A nanobody against a TRASH domain-containing protein from Sulfolobaceae, mutation by mutation

The target is a TRASH domain-containing protein from Sulfolobaceae, and the sequence used here may be only one domain of it. TRASH domains are small cysteine-containing modules thought to bind metal ions. The binder is a nanobody (VHH) of 120 residues. Both chains are numbered sequentially from their first residue, not by an antibody numbering scheme.

Target sequence: MQDPVCKMEVENTTPYRINYRGITYYFCSKGCLDEFKKNLTKYVSPADLNKKIDVKIVYCRPCKYMDRALNLARDILSYFEEVNVELVQGDRGILDIYVNDELVFSRYIEKRFPESEEILKSIGQKLQLARQS

Starting design: QVQLQESGGGLVQPGGSLRLSCTASESLANALHLGWYRQISGKERELVARIMALIGTIDYSDSVKGRFTITRDNTKNTVYLQMNSLKRGDTAVYYCNAIIKERGRLVNIWGQGTQVTVSS

This is the structural model for those sequences.
Amino acid sequence: MQDPVCKMEVENTTPYRINYRGITYYFCSKGCLDEFKKNLTKYVSPADLNKKIDVKIVYCRPCKYMDRALNLARDILSYFEEVNVELVQGDRGILDIYVNDELVFSRYIEKRFPESEEILKSIGQKLQLARQS
Amino acid sequence: QVQLQESGGGLVQPGGSLRLSCTASESLANALHLGWYRQISGKERELVARIMALIGTIDYSDSVKGRFTITRDNTKNTVYLQMNSLKRGDTAVYYCNAIIKERGRLVNIWGQGTQVTVSS
Repeated sequence: MQDPVCKMEVENTTPYRINYRGITYYFCSKGCLDEFKKNLTKYVSPADLNKKIDVKIVYCRPCKYMDRALNLARDILSYFEEVNVELVQGDRGILDIYVNDELVFSRYIEKRFPESEEILKSIGQKLQLARQS
Repeated sequence: QVQLQESGGGLVQPGGSLRLSCTASESLANALHLGWYRQISGKERELVARIMALIGTIDYSDSVKGRFTITRDNTKNTVYLQMNSLKRGDTAVYYCNAIIKERGRLVNIWGQGTQVTVSS
């Protein structure tokens, strides 16, 4: 493993590590770890920043939308190998789905719950655009 | 549950060709994903080729691109992997995979695997 800050080889047993968008980075020291966190864009390649698809599902916990959110997350992770999913608790009837920070579905706007296929299609469109750039 | 059965594996010399078939016990016409994966001895299972039918794309791993072709025949409930210009590094167990929608959920179905051995 190579420390992305100082370029030294490090063992994967180092206590100085961070996971950023599914990639684990290893560091020789706390100083390098802290520098990485402070200056992510200096050390993470633009290609690696742009190839990952991040999905965020914001769901109303008091409304009991948790099972809907979990089932959707399972379907997304089952269909795509290159996608990360974050579940965020909310309230007041929210069920919002973001793909790379872009809102792609809202229960408030659509007045319904999402079908998995339409969300998978939205994610696929983002993957196709990323491949073209 | 839908069952997948691979066939067409065997022994072949470097530079040779094989065609793998994967036949389903039920229709694959509405499958959301059809794919071929392989497991090289001592390694994790890896993608070879896939049809992502829901989004309309076909993907190949870099190691097989230009040599392997995935196709489907819905009238026979079969997906194929045409493997050309085979190399010793292609020796693996090849698995068929399908993702179907069942009772509102996506279900991953795997075949039993077929051995491909590339040896002189």

The site lies in the later part of the target chain. One helical stretch supplies R74, D75, S78 and Y79, and another supplies S116, E117, L120, K121, G124 and Q128. Loop residues F80, E81, E82 and E115 complete it. So the binder faces an aromatic residue, Y79, with greasy neighbours and a good deal of negative charge. In the starting design, CDR1, CDR2 and CDR3 all reach Y79, while R50 and K101 of the binder pair with the acidic E82 and E117.

These effects are read from computed models of the complex and judged at the modelled interface; nothing here has been measured. Each trial changes the working design, which is the best one so far.

Trial 1. The mutation is I99V, in CDR3 of the binder. The outcome of I99V is a large predicted loss of binding to the target, so the starting design remains the working design. I99 lies against the target's Y79, a greasy side chain on an aromatic one. Valine has the same character but is smaller, and the model no longer places the binder with confidence, so V99 has no contacts that can be trusted. The shorter side chain may fill the space beside Y79 less well, though that is an inference.

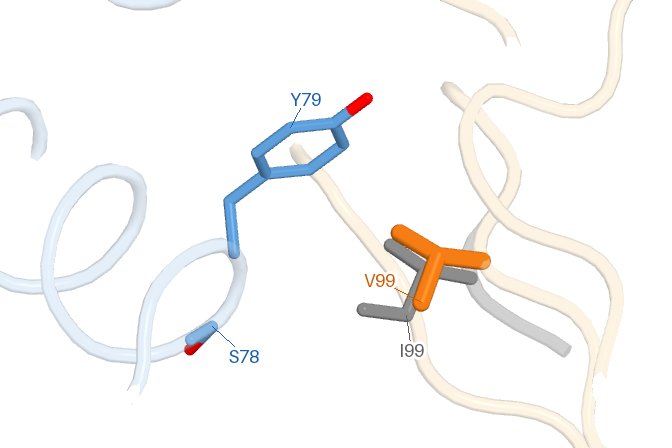
I99V in CDR3 of the binder, with the old side chain in gray, the new one in orange, and the target's S78 and Y79 in blue. Each close-up shows one of several predicted models, with close polar atoms joined by dashes; the description keeps to bonds found in a majority of the models.

Trial 2. The mutation is R50F, in CDR2 of the binder. R50F is predicted to be a severe loss for binding, and the working design keeps R50. That arginine forms a salt bridge with the target's E82, although it also sits near R131, a target residue of the same charge. Phenylalanine removes the awkward neighbour and the salt bridge together, and the binder's placement becomes uncertain. The likely reason is that an uncharged ring cannot replace the charge pair with E82.

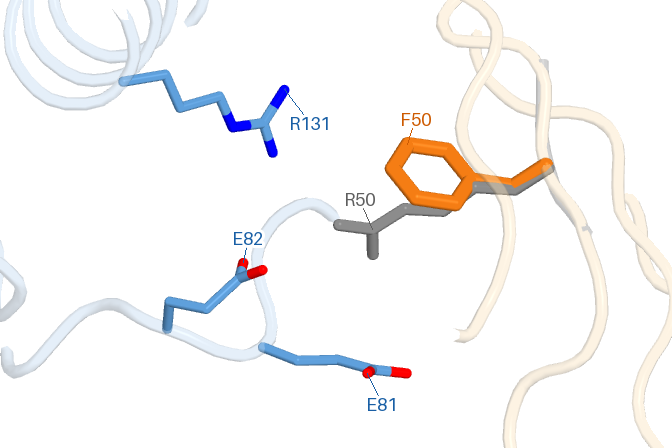
R50F in CDR2 of the binder, laid onto the earlier design's pose, with the target's E81, E82 and R131.

Trial 3. The mutation is L106H, in CDR3 of the binder. Of the two, the working design and the L106H variant, the better predicted binder of the target is the variant, by a plain margin, and it becomes the working design. L106 touches D75 and Y79 of the target, and its backbone hydrogen-bonds to D75. H106 gives up that backbone bond and the contact with Y79, stays against D75, and gains a hydrogen bond to E117. A polar side chain probably suits this acidic patch better than a greasy one.

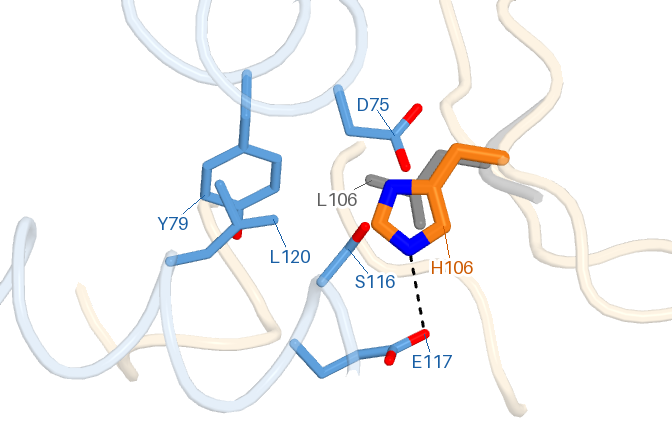
L106H in CDR3 of the binder, with the target's D75, Y79, S116, E117 and L120.

Trial 4. The mutation is M52L, in CDR2 of the binder. Relative to the working design, M52L is predicted to weaken the association with the target greatly, so M52 stays. M52 rests against Y79 and F80, two aromatic residues of the target. With leucine there, the model loses its confident placement of the binder. Both side chains are greasy and similar in size, so the contacts do not really explain so large a drop.

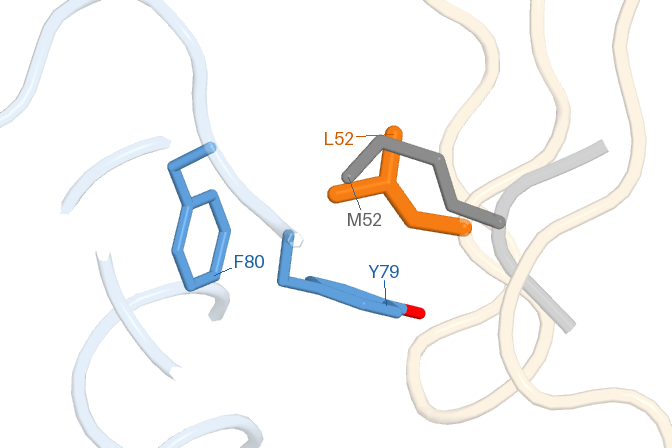
M52L in CDR2 of the binder, with the target's Y79 and F80.

Trial 5. The mutation is A31T, in CDR1 of the binder. As for A31T, the binder is expected to end up binding worse, by a plain margin, and the working design is unchanged. Neither A31 nor T31 holds a steady contact with the target. The visible difference is elsewhere: the binder's K101 loses a salt bridge with the target's E115. That lost charge pair may account for the drop, but how a change at position 31 brings it about is not clear from the contacts.

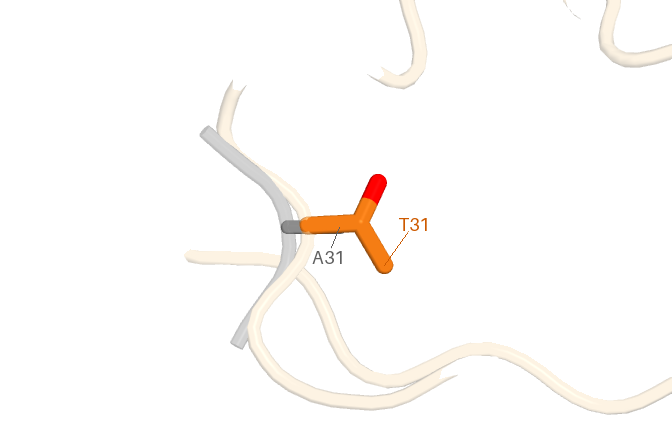
A31T in CDR1 of the binder, with no target residue close enough to be drawn.

Trial 6. The mutation is A53D, in CDR2 of the binder. The outcome of A53D is no real change in predicted binding to the target, and the working design keeps A53. The alanine makes only marginal contact with the target's Y79, and the aspartate does the same. The new negative charge finds no partner on the target. With so little contact before or after, a flat result is unsurprising.

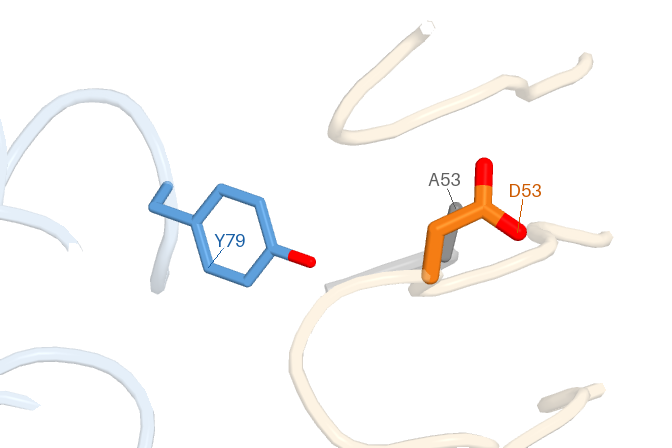
A53D in CDR2 of the binder, with the target's Y79.

Trial 7. The mutation is L32N, in CDR1 of the binder. L32N is a large loss for binding in the prediction, and the working design keeps L32. The backbone of L32 hydrogen-bonds to Y79 of the target. Asparagine has a backbone too, so the bond is not ruled out by chemistry alone, yet the model gives no trustworthy placement in which to look for it. A polar side chain beside the aromatic Y79 may be the difficulty.

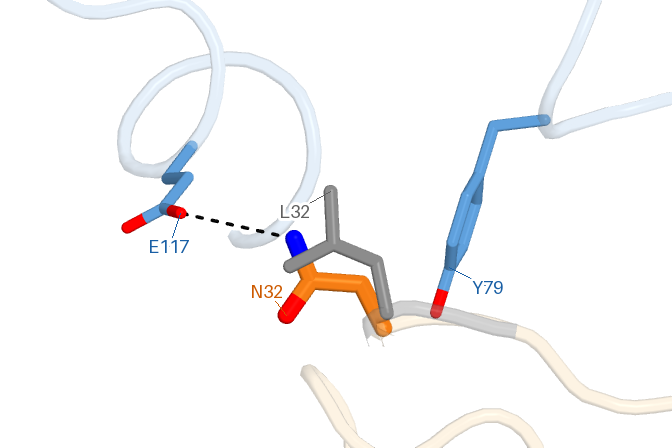
L32N in CDR1 of the binder, with the target's Y79 and E117.

Trial 8. The mutation is L32I, at the same CDR1 position. Of the two, the working design and the L32I variant, the better predicted binder of the target is the working design, by a plain margin, so L32 stays again. I32 keeps the backbone hydrogen bond to Y79 and adds side-chain contact with it, and H106 of the binder gains a hydrogen bond to D75. Against this, K101 loses both its contact and its salt bridge with the target's E117, while R105 of the binder moves out of the way of the like-charged R74. The lost K101 charge pair probably outweighs the local gains.

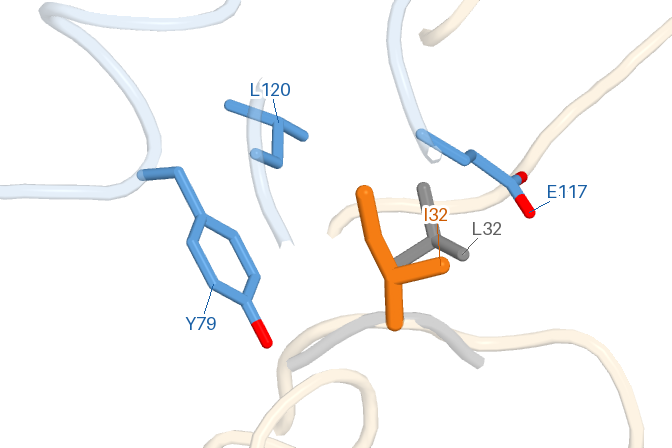
L32I in CDR1 of the binder, with the target's Y79, E117 and L120.

Trial 9. The mutation is H33K, in CDR1 of the binder. Relative to the working design, H33K is predicted to strengthen the association with the target greatly, and the variant becomes the working design. H33 does no more than lie against Y79. K33 keeps that contact, and its side chain adds hydrogen bonds to the backbone of S78 and Y79 and a salt bridge with E81. Y37, a framework residue of the binder, also comes into closer contact with E81, and R105 no longer sits near the like-charged R74. The simplest reading is that a long, positively charged side chain suits the acidic E81.

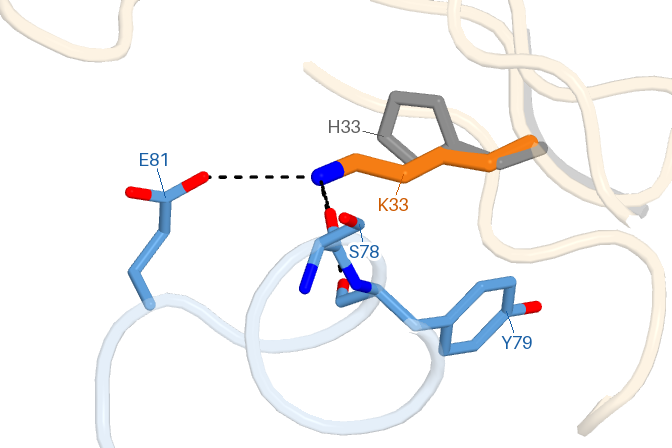
H33K in CDR1 of the binder, with the target's S78, Y79 and E81.

Trial 10. The mutation is L54V, in CDR2 of the binder. As for L54V, the binder is predicted to end up binding worse, a plain loss, and the working design keeps L54. L54 touches Y79, E117, L120 and K121 of the target, and its backbone hydrogen-bonds to Y79. V54 retains all of this except the contact with K121. The whole binder also shifts: L32, A53 and I55 gain interactions with Y79, while K33 loses its salt bridge with E81 and Y37 loses its hydrogen bond and contact there. The smaller side chain may hold the binder less firmly, at the cost of the E81 interactions.

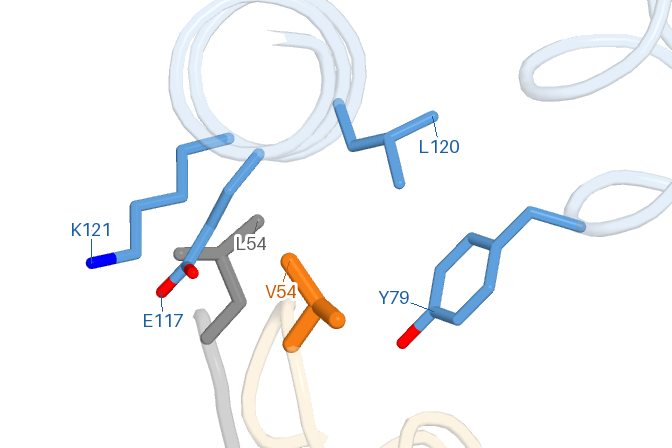
L54V in CDR2 of the binder, with the target's Y79, E117, L120 and K121.

Trial 11. The mutation is K33F, in CDR1 of the binder. The outcome of K33F is a large predicted loss of binding to the target, so K33 stays. In the working design, K33 bonds to the backbone of S78 and Y79, lies against Y79, and forms the salt bridge with E81. Phenylalanine could in principle still lie against Y79, but it has no charge for E81 and cannot hydrogen-bond through its side chain. That probably matters here, though the variant has no reliable placement to confirm it.

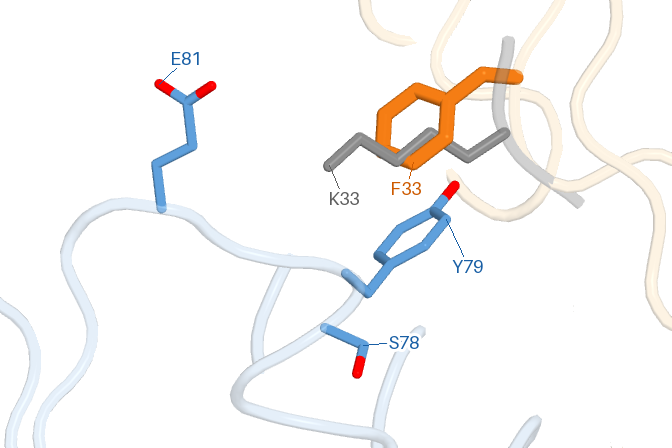
K33F in CDR1 of the binder, with the target's S78, Y79 and E81.

Trial 12. The mutation is N108Y, in CDR3 of the binder. N108Y is predicted to be binding-neutral, and the working design keeps N108. The asparagine only grazes S78 of the target. Y108 does much more on paper, lying against R74 and S78 and hydrogen-bonding to D75. Meanwhile H106 of the binder loses its contact with E117, which may offset some of the benefit. New contacts do not guarantee a better predicted binder.

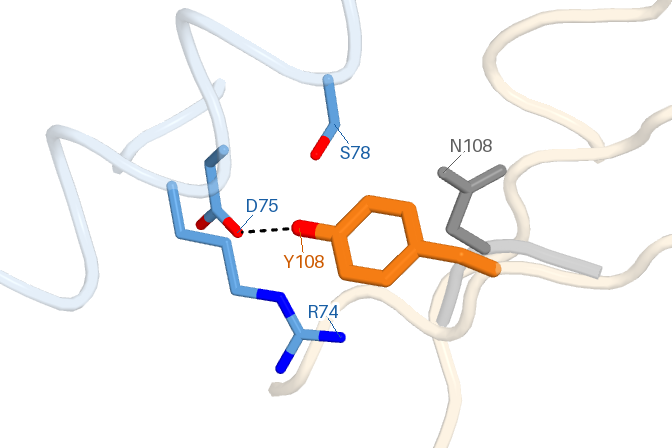
N108Y in CDR3 of the binder, with the target's R74, D75 and S78.

Trial 13. The mutation is T57D, in CDR2 of the binder. Of the two, the working design and the T57D variant, the better predicted binder of the target is the working design, by a plain margin, so T57 stays. T57 rests against Q128 of the target, and D57 keeps only a trace of that contact. R105 of the binder also ends up close to the target's R74, where the like charges should repel. The weaker contact with Q128 is the likeliest local reason, since the aspartate's charge gains no partner.

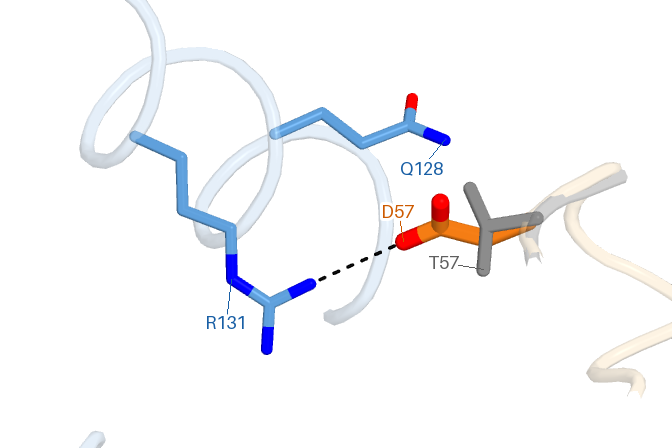
T57D in CDR2 of the binder, with the target's Q128 and R131.

Trial 14. The mutation is V107R, in CDR3 of the binder. Relative to the working design, V107R is not predicted to alter the association with the target, and V107 is kept. Neither the valine nor the arginine holds a steady contact with the target, so the added positive charge goes unused despite the acidic residues in the site. The neighbouring H106 loses its contact with E117, with no visible effect on the overall prediction.

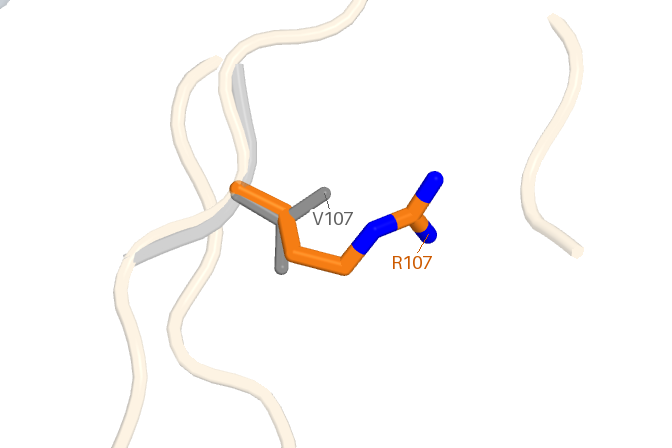
V107R in CDR3 of the binder, with no target residue close enough to be drawn.

Trial 15. The mutation is A31T, in CDR1 of the binder, now tried alongside K33 and not H33. As for A31T, the binder is predicted to end up binding much worse, and the working design keeps A31. Residue 31 still has no steady contact with the target, but the binder shifts. L32 and A53 gain interactions with Y79, and H106 gains contact with S78. In exchange, K33 loses its salt bridge with E81, and Y37 loses both its hydrogen bond and its contact with that residue. Losing the E81 interactions probably contributes, though the contacts do not show why threonine causes the shift.

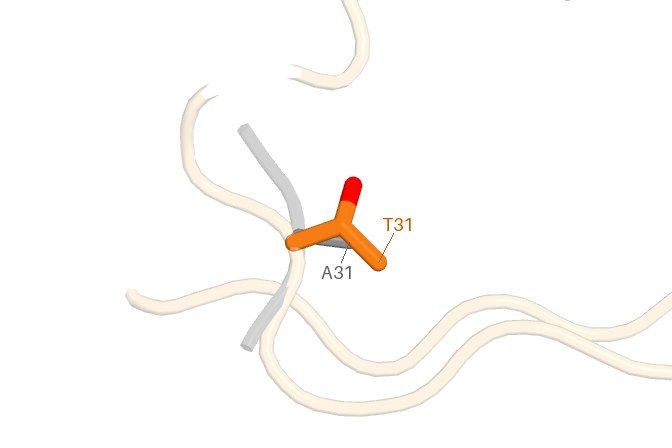
A31T in CDR1 of the binder, with no target residue close enough to be drawn.

The best design overall is the start with L106H and H33K, and it is predicted to bind far better than the start, with moderate confidence in its modelled interface.

Final design: QVQLQESGGGLVQPGGSLRLSCTASESLANALKLGWYRQISGKERELVARIMALIGTIDYSDSVKGRFTITRDNTKNTVYLQMNSLKRGDTAVYYCNAIIKERGRHVNIWGQGTQVTVSS

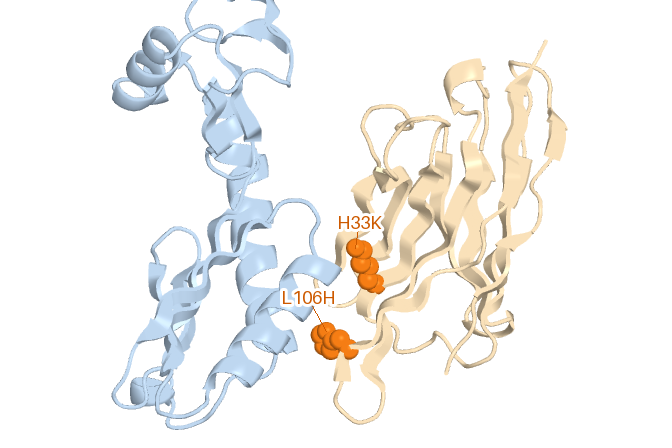
The whole final complex, with the target in pale blue, the binder in pale orange, and the side chains that differ from the start as orange spheres.

What does this target want from a binder? The predictions favor a greasy centre around Y79 with charged and polar groups at its edges. Around Y79, they favor leucine at 32 and 54, methionine at 52 and isoleucine at 99. Even close greasy substitutes are predicted to do worse at each of these positions, so side-chain shape seems to matter as well as greasiness.

The acidic residues call for positive or polar partners. Lysine at 33, facing E81, is preferred over both histidine and phenylalanine. Its gain was seen only with H106 already in place, so how much it would give alone is unknown. Histidine at 106, near D75 and E117, is preferred over leucine. Arginine at 50 suits E82 better than phenylalanine does, and K101 appears useful against E117, although it was never mutated itself.

As for what to avoid, the predictions disfavor removing the positive charge at 33 or 50, placing asparagine at 32, and putting aspartate at 57, where threonine rests against Q128. They also disfavor threonine at 31 in both backgrounds tried, a reminder that a residue without target contacts can still matter. Positions 53, 107 and 108 look tolerant of the single change tried at each, so they are less promising places to seek a large gain.